Q: The target is DNA polymerase III subunit beta from Enterococcus.

Target sequence: MNDNKLSKHLKRAVSKFESRPILRCVHYDANGSIAATDSHRLLLIENFHNHNKEINQDIRTMEILDAPYPELGHLIPNKAKSKIKITISLSVLLRAAKALNTSTDEIIVMKIEQGKITFTNLHDEKIYGSPVKIEVNAQVVGESMKLGVNSRYIIDACEFLLDAK

Starting minibinder: EDDDGFVDLRFESVTKDGGRAYAVFPGAREDEERFAKEEEEEEDEDEDEATRIRRVYRKLEELAAERFDRALR

Modelled complex:
């Protein structure tokens, strides 16, 4: 991923609000990672730099802030302790999420089953007709479950990870 | 792990350099008891079922986001 694409993704992920200025920053961790979060989602790349110190830089002004950045490690689910593991094509998932994301409703329902994931949006059938469902093939290890997620976060995640490859 | 019906989704891929990239955000697992509880808080007799269900899911997503935000404090 080149610097222009990385900057685009990080700008999308940082907070745009003044209430927590440190979250407007891109975080360079002493461990070598780079991260951005707006307290609703997190983007992170391991082994990105070798500065060996914490640097927090406002991505819009380029100003470096001295305040400590919140700890991120406990937000990242441990892969070994995860109850469900899904293997799926990022491009397929991205297209599905984009097809279901509407300007009026970002929430979609994911039904996770063995071998597939079914996505459903919550749009008004009276306006749009039949409910929209998209099934995608996926390797699923673990329990079946059904959950609501913000489709914009799925879209942003897929685009970020595809560019990072 | 979960706070009874909330999950953290970790999307990951391997970069060209062999490192890892992550995207993390919360989701709200469907739970009949919590779903029913949220319906009772916002009763509207004229509302159709599809609109009611949409409102409940939106509320659950808001709660999931608050949980994620709280972990960042």
């Amino acid at each position: 991923m080149n610097d222009n694409k990385l900057s685009k993704h990080l700008k999308r992920a940082v907070s745009k609000f003044e209430s927590r200025p440190i979250l407007r920053c891109v975080h360079y961790d002493a461990n070598g990672s780079i991260a951005a979060t707006d307290s609703h989602r997190l983007l992170l790349i391991e082994n990105f730099h070798n500065h060996n110190k914490e640097i927090n830089q406002d991505i819009r002004t380029m100003e470096i802030l001295d305040a400590p950045y919140p700890e991120l490690g406990h937000l990242i689910p441990n892969k070994a302790k995860s109850k469900i593991k899904i293997t799926i094509s990022l491009s397929v998932l991205l297209r599905a999420a984009k097809a279901l994301n509407t300007s009026t409703d970002e929430i979609i329902v994911m039904k996770i089953e063995q071998g597939k994931i079914t996505f459903t949006n919550l749009h008004d059938e009276k306006i749009y007709g039949s409910p929209v469902k998209i099934e995608v093939n996926a390797q699923v290890v673990g329990e079946s479950m059904k959950l609501g997620v913000n489709s914009r976060y799925i879209i942003d995640a897929c685009e970020f990870l595809l560019d990072a490859k | 792990e979960d706070d009874d019906g909330f999950v953290d989704l970790r999307f990951e891929s391997v970069t060209k350099d062999g490192g890892r990239a992550y995207a993390v955000f919360p989701g709200a697992r469907e739970d009949e008891e919590r779903f029913a509880k949220e319906e009772e808080e916002e009763e509207d007799e004229d509302e159709d079922e599809a609109t009611r269900i949409r409102r409940v899911y939106r509320k659950l997503e808001e709660l999931a986001a608050e949980r994620f935000d709280r972990a960042l404090r």

A: All structures and effects described here come from computational prediction, and none is measured.

Q: What do A21I, in the binder's second strand, and E30Q, in the following loop, do?

A: Predicted binding is unchanged, so neither is kept. Ile21 extends alanine's contact with target Phe160 to Ile45, Leu161 and Ala164. Gln30 trades a salt bridge to target Lys146 for a hydrogen bond, preserving their backbone pairing.

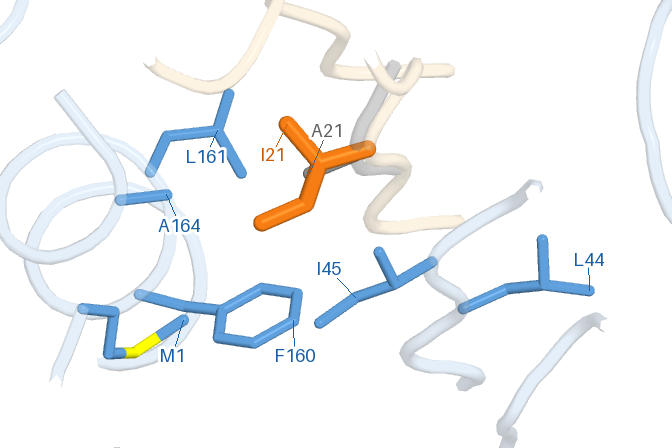
A21I near target Ile45, Phe160, Leu161 and Ala164, with the old side chain gray, the new orange and target residues blue. Throughout, dashed lines are the polar contacts of just the one model drawn; only those that persist from model to model count as bonds in the text.

Q: And F11M with S13G, in the first strand?

A: The pair is computed to be neutral and is dropped. Met11 retains phenylalanine's contacts with target Leu93 and Ala157, adding Cys158 and Leu161. Gly13 loses serine's hydrogen bond to the target Leu161 backbone.

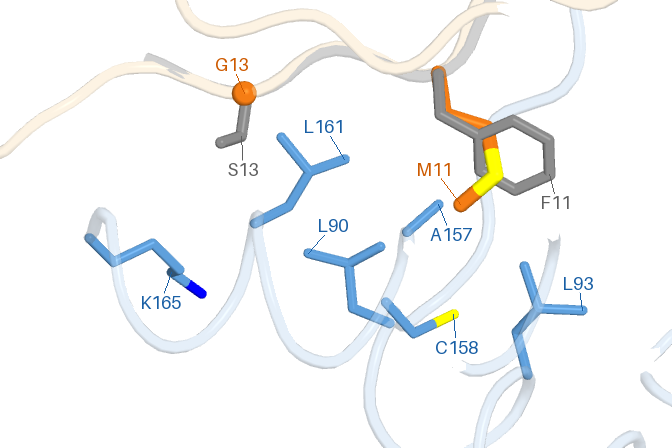
F11M and S13G with target Leu93, Ala157, Cys158 and Leu161.

Q: What about R10Q in that strand and E61D in the second helix?

A: No real shift in binding is predicted, and the running best stays. Gln10 still rests on target Pro77 without arginine's backbone hydrogen bond, suggesting that bond is dispensable. The shorter Asp61 still reaches target Ile107.

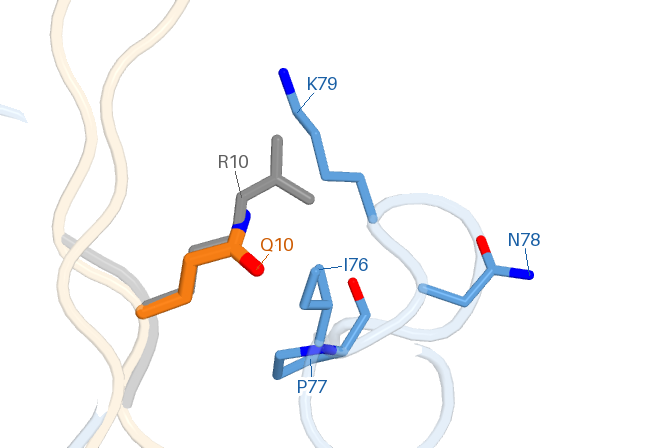
R10Q beside target Ile76, Pro77 and Lys79.

Q: How do G5V, in the opening loop, and I53R, in the second helix, fare?

A: This design is expected to be a stronger binder and becomes the running best. The contacts don't explain why: position 5 has no lasting partner either way, and Arg53 brings positive charge near target Lys146, where isoleucine made no steady contact.

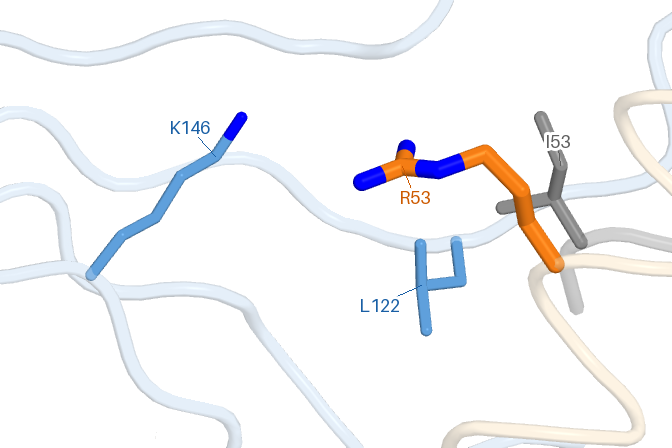
I53R with target Leu122 and Lys146.

Q: What follows from Y22I in the second strand and D31L in the loop beyond?

A: Predicted binding is improved, and both carry forward. Ile22 keeps the backbone pairing with target Leu44, though tyrosine's packing there and its hydrogen bond to target Glu46 disappear. Position 31 stays clear of the target. Branched isoleucine may suit the strand, but neither change is isolated.

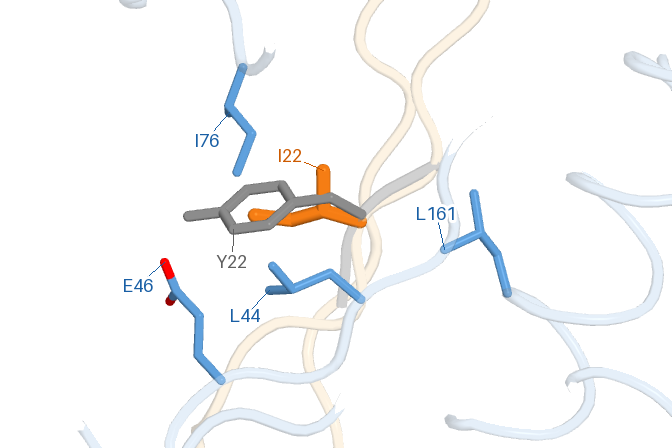
Y22I beside target Leu44 and Glu46.

Q: Suppose a step combines R10W with R58M in the second helix and R73N at the tail?

A: That is predicted to weaken binding and is discarded. Trp10 loses contact with target Ile76 and the hydrogen bond to Pro77. Uncharged Met58 gives up the salt bridge to target Asp105. Asn73 replaces a like-charge encounter with target Arg20 by a hydrogen bond, apparently too little compensation.

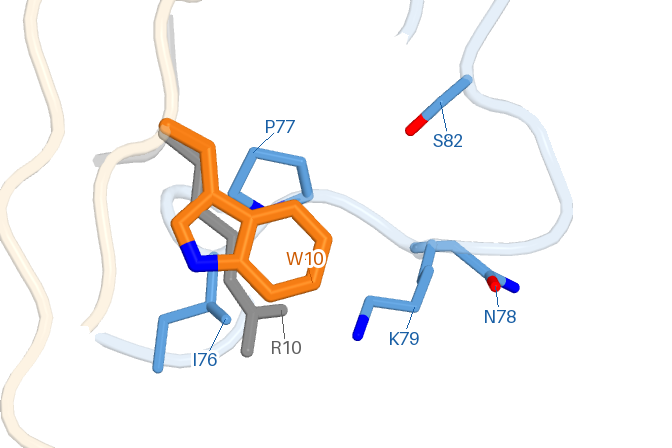
R10W near target Ile76, Pro77 and Lys79.

Q: What happens with F68N and L72D, late in the second helix?

A: Predicted binding is reduced, so both are rejected. Phe68 lay against target Ser39, His40, Arg41 and Leu75; asparagine touches Leu75 and hydrogen-bonds to the Ser39 backbone. Asp72 loses leucine's hold on target Ser39, Pro70 and Leu75. This patch probably prefers bulky nonpolar groups.

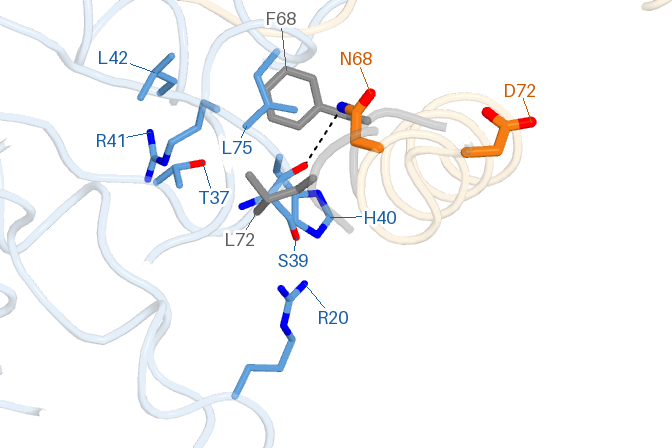
F68N and L72D with target Ser39, His40, Arg41 and Leu75.

Q: And F25E with A28Q, in the second strand?

A: Binding is expected to stay about the same, and neither is adopted. Glu25 sheds the ring's packing against target Arg41, Val149 and Ile154, but keeps Tyr153 and hydrogen-bonds to the Ile154 backbone. Gln28 preserves backbone pairing with target Gly148 and adds packing, possibly offsetting the losses.

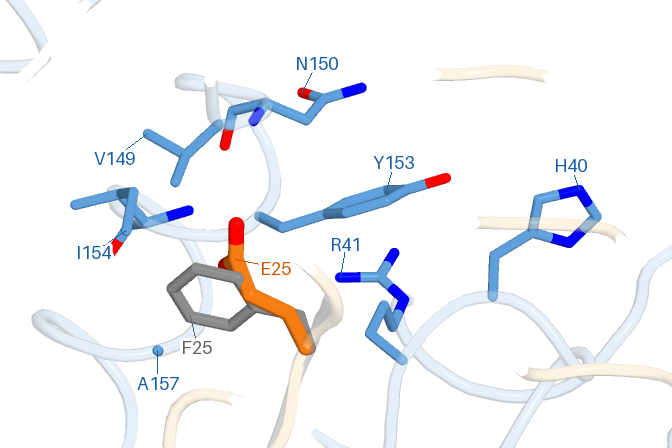
F25E among target Arg41, Val149, Tyr153 and Ile154.

Q: What of E1D at the N-terminus, D8E in the first strand and A71R in the second helix?

A: Together they are computed to be favorable, giving a new running best. Position 1 remains free, and Glu8 touches target Pro77 as aspartate did. Arg71 keeps alanine's hydrogen bond to target His74, adds one to that residue's backbone and lies against Leu75. Its reach is a plausible but unisolated cause.

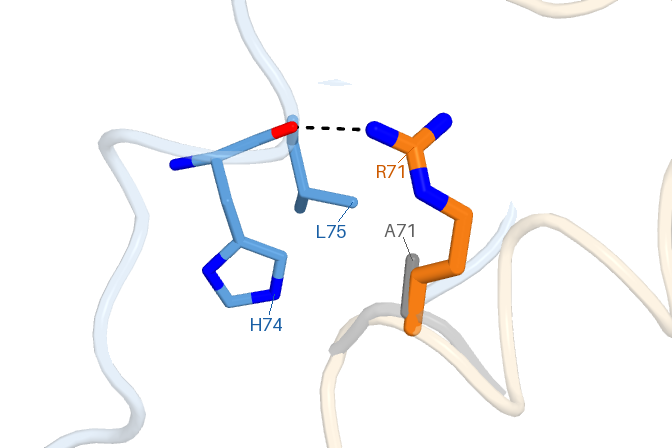
A71R beside target His74 and Leu75.

Q: How about R20D in the second strand with A50E in the second helix?

A: A weaker binder is expected, so the pair is dropped. Asp20 still pairs with the target Glu46 backbone, but like charges replace arginine's salt bridge. Glu50, unlike alanine, approaches target Glu125. Repulsion at either site could contribute.

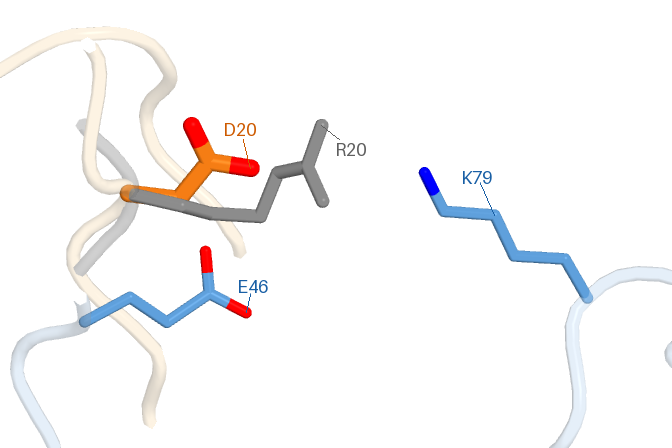
R20D with target Glu46 and Lys79.

Q: What do G18I, early in the second strand, and Y57F, in the second helix, do?

A: Predicted binding is sharply reduced, and neither stays. Position 18 has no steady partner before or after. Phe57, lacking tyrosine's hydroxyl, keeps target Val109 and Leu122 but loses Gly148, while binder Leu9 leaves target Leu147 and Val149. Replacing flexible glycine might strain the fold; the contacts leave the cause open.

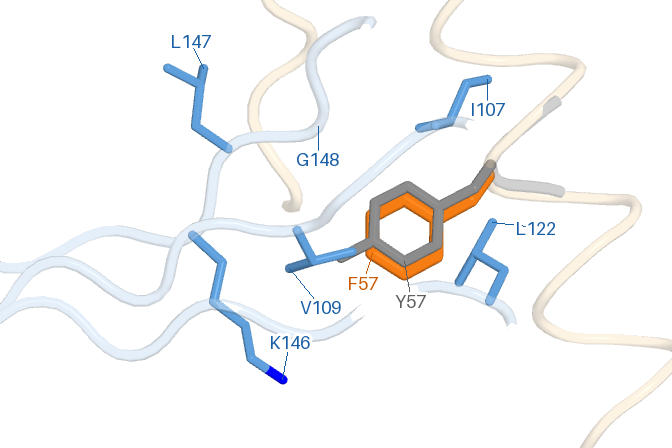
Y57F near target Val109, Leu122 and Gly148.

Q: And K16L, in the loop between the strands, with F68P?

A: This is computed to be strongly unfavorable and is rejected. The binder docks differently, with position 16 moving from target Lys165 to Leu161. Pro68 keeps none of phenylalanine's contacts and probably also distorts the helix.

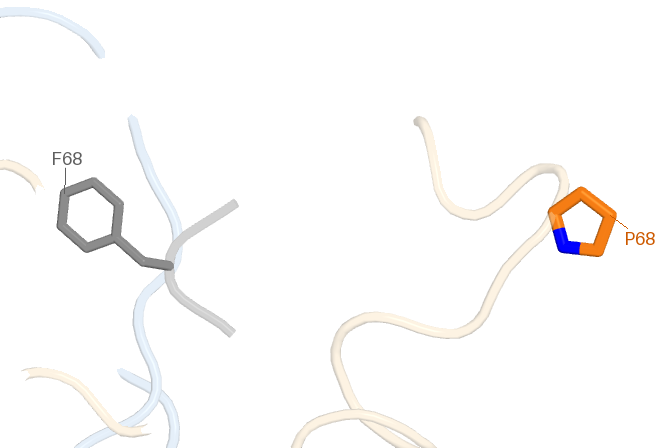
F68P, with the old binder laid onto the new pose and no target residue close enough to draw.

Q: What if R10F joins R29K and E30R, where the second strand ends?

A: The combination is predicted to weaken binding and is set aside. Phe10 retains packing on target Ile76, Pro77 and Lys79, without the hydrogen bond. Lys29 loses the salt bridge to target Glu143. Arg30 merely grazes target Lys146, forfeiting both salt bridge and backbone pairing, perhaps through repulsion.

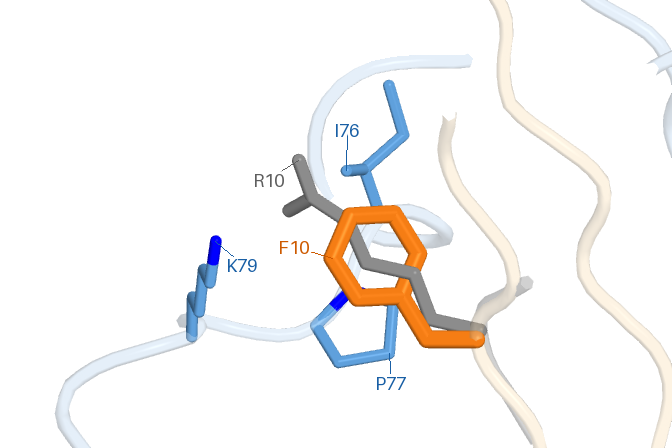
R10F against target Ile76, Pro77 and Lys79.

Q: How does P26Q, in the second strand, fare with F68D?

A: A much weaker binder is expected, so the running best stands. Position 26 only brushes target His40 and Val149 either way. Of phenylalanine's partners, Asp68 retains only target Ser39. Losing the ring again looks costly, although it is never replaced alone.

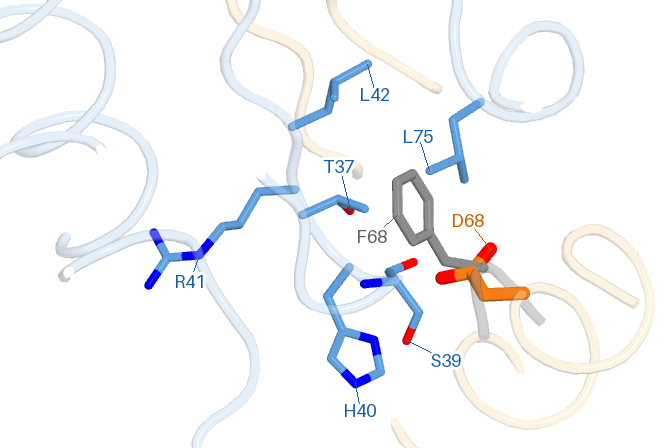
F68D with target Ser39, His40, Arg41 and Leu75.

Q: What about E61P and A65Q, within the second helix?

A: Predicted binding is reduced, and both are dropped. Pro61 adds target Val149 to the existing Ile107 contact. Gln65 packs against target His40, which alanine hardly reached, and hydrogen-bonds to Tyr153. Proline's disruption of the helix may outweigh these additions.

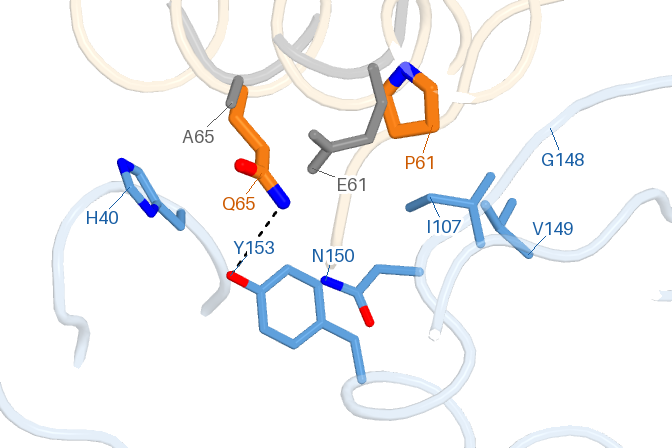
A65Q and E61P near target His40, Ile107, Val149 and Tyr153.

Q: And K16H, R20F and R71H together?

A: They are computed to be highly unfavorable and are discarded. No reliable binding arrangement emerges, so new contacts are unknown. The replaced binder residues had engaged target Lys165, Glu46 and His74 respectively, and the damage cannot be assigned among them.

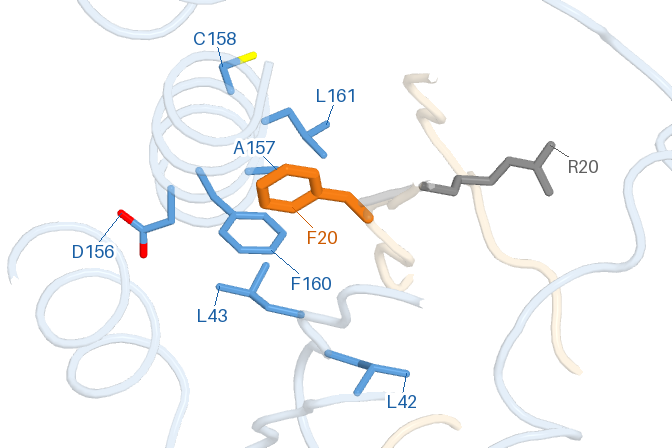
R20F laid onto the earlier design's pose, with target Leu42, Leu43, Ala157 and Phe160.

Q: What comes of R53D, R54F and E61F, along the second helix?

A: Binding is predicted to weaken, so none is retained. Asp53 turns the like-charge encounter with target Lys146 into a salt bridge, but binder Glu30 loses its backbone pairing there. Phe54 exchanges a hydrogen bond to target Leu122 for wider packing, and Phe61 adds target Val149 and Asn150. The lost hydrogen bonds may matter more.

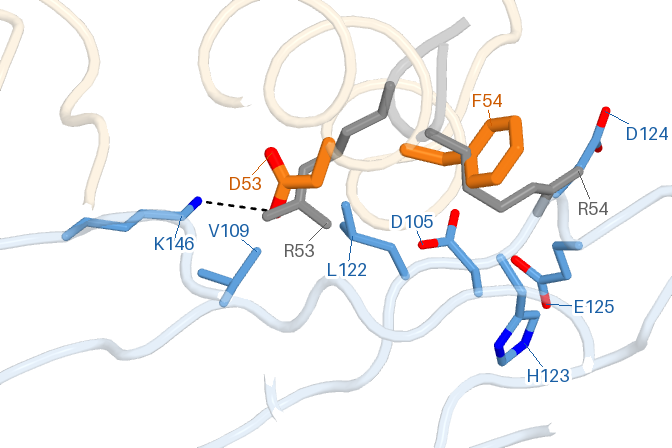
R54F and R53D with target Leu122, His123, Asp124 and Lys146.

Q: And E12Y, in the first strand, with E30L and R71L?

A: Predicted binding is essentially unchanged, and these are not kept. Tyr12 swaps a salt bridge with target Lys79 for packing on Pro77. Leu30 loses its salt bridge but preserves backbone pairing with target Lys146 and touches Val109. Leu71 keeps its own backbone's bond to target His74 but loses Leu75, so arginine seems replaceable.

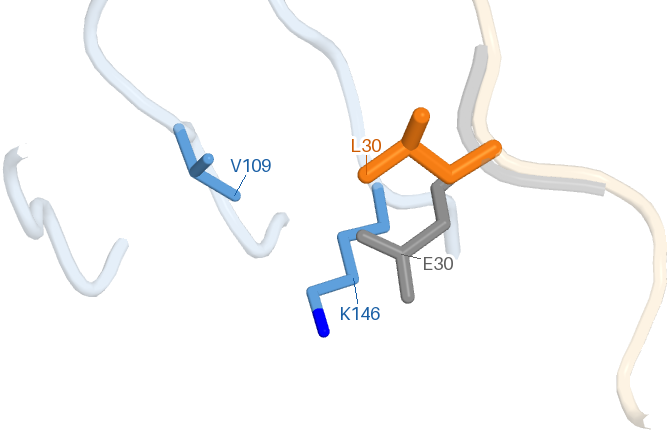
E30L beside target Val109 and Lys146.

Q: Which design is best overall?

A: The one carrying E1D, G5V, D8E, Y22I, D31L, I53R and A71R. It has a confidently modelled interface and is expected to be a far stronger binder than the start.

Final sequence: DDDDVFVELRFESVTKDGGRAIAVFPGARELEERFAKEEEEEEDEDEDEATRRRRVYRKLEELAAERFDRRLR

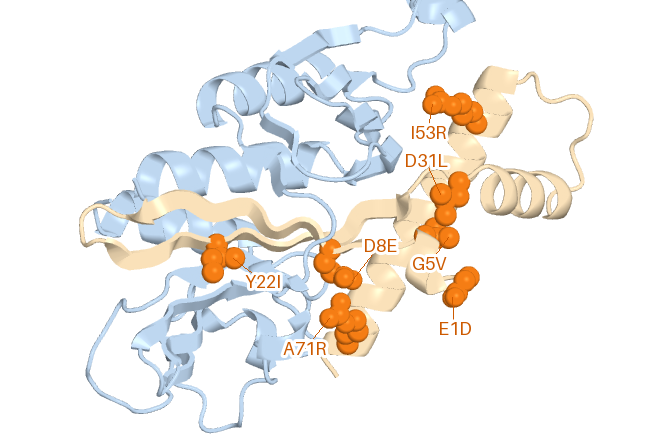
The final complex, with the target pale blue, the binder pale orange and side chains differing from the start as orange spheres.

Q: What does this target want from a binder?

A: The predictions favor backbone pairing from binder positions 20, 22, 24, 28 and 30 to target Glu46, Leu44, Leu42, Gly148 and Lys146. Side chains there can vary: isoleucine suits 22, and glutamine or leucine is tolerated at 30. Position 20 appears to prefer arginine, opposite the acidic target Glu46.

They also favor nonpolar packing from binder Leu9 onto target Leu147 and Val149, and from Phe68 and Leu72 around target Ser39 and Leu75. Binder Tyr57 against target Val109 and Leu122, Arg58 opposite Asp105, and a long side chain at 71 near His74 look worth keeping.

Since changes always come in groups, the cautions are inferences: avoid small or polar residues at binder 68, proline in the second helix, acid at 20, arginine at 30, and bulk at 18 combined with loss of the Tyr57 hydroxyl. Extra contacts alone do not ensure better predicted binding.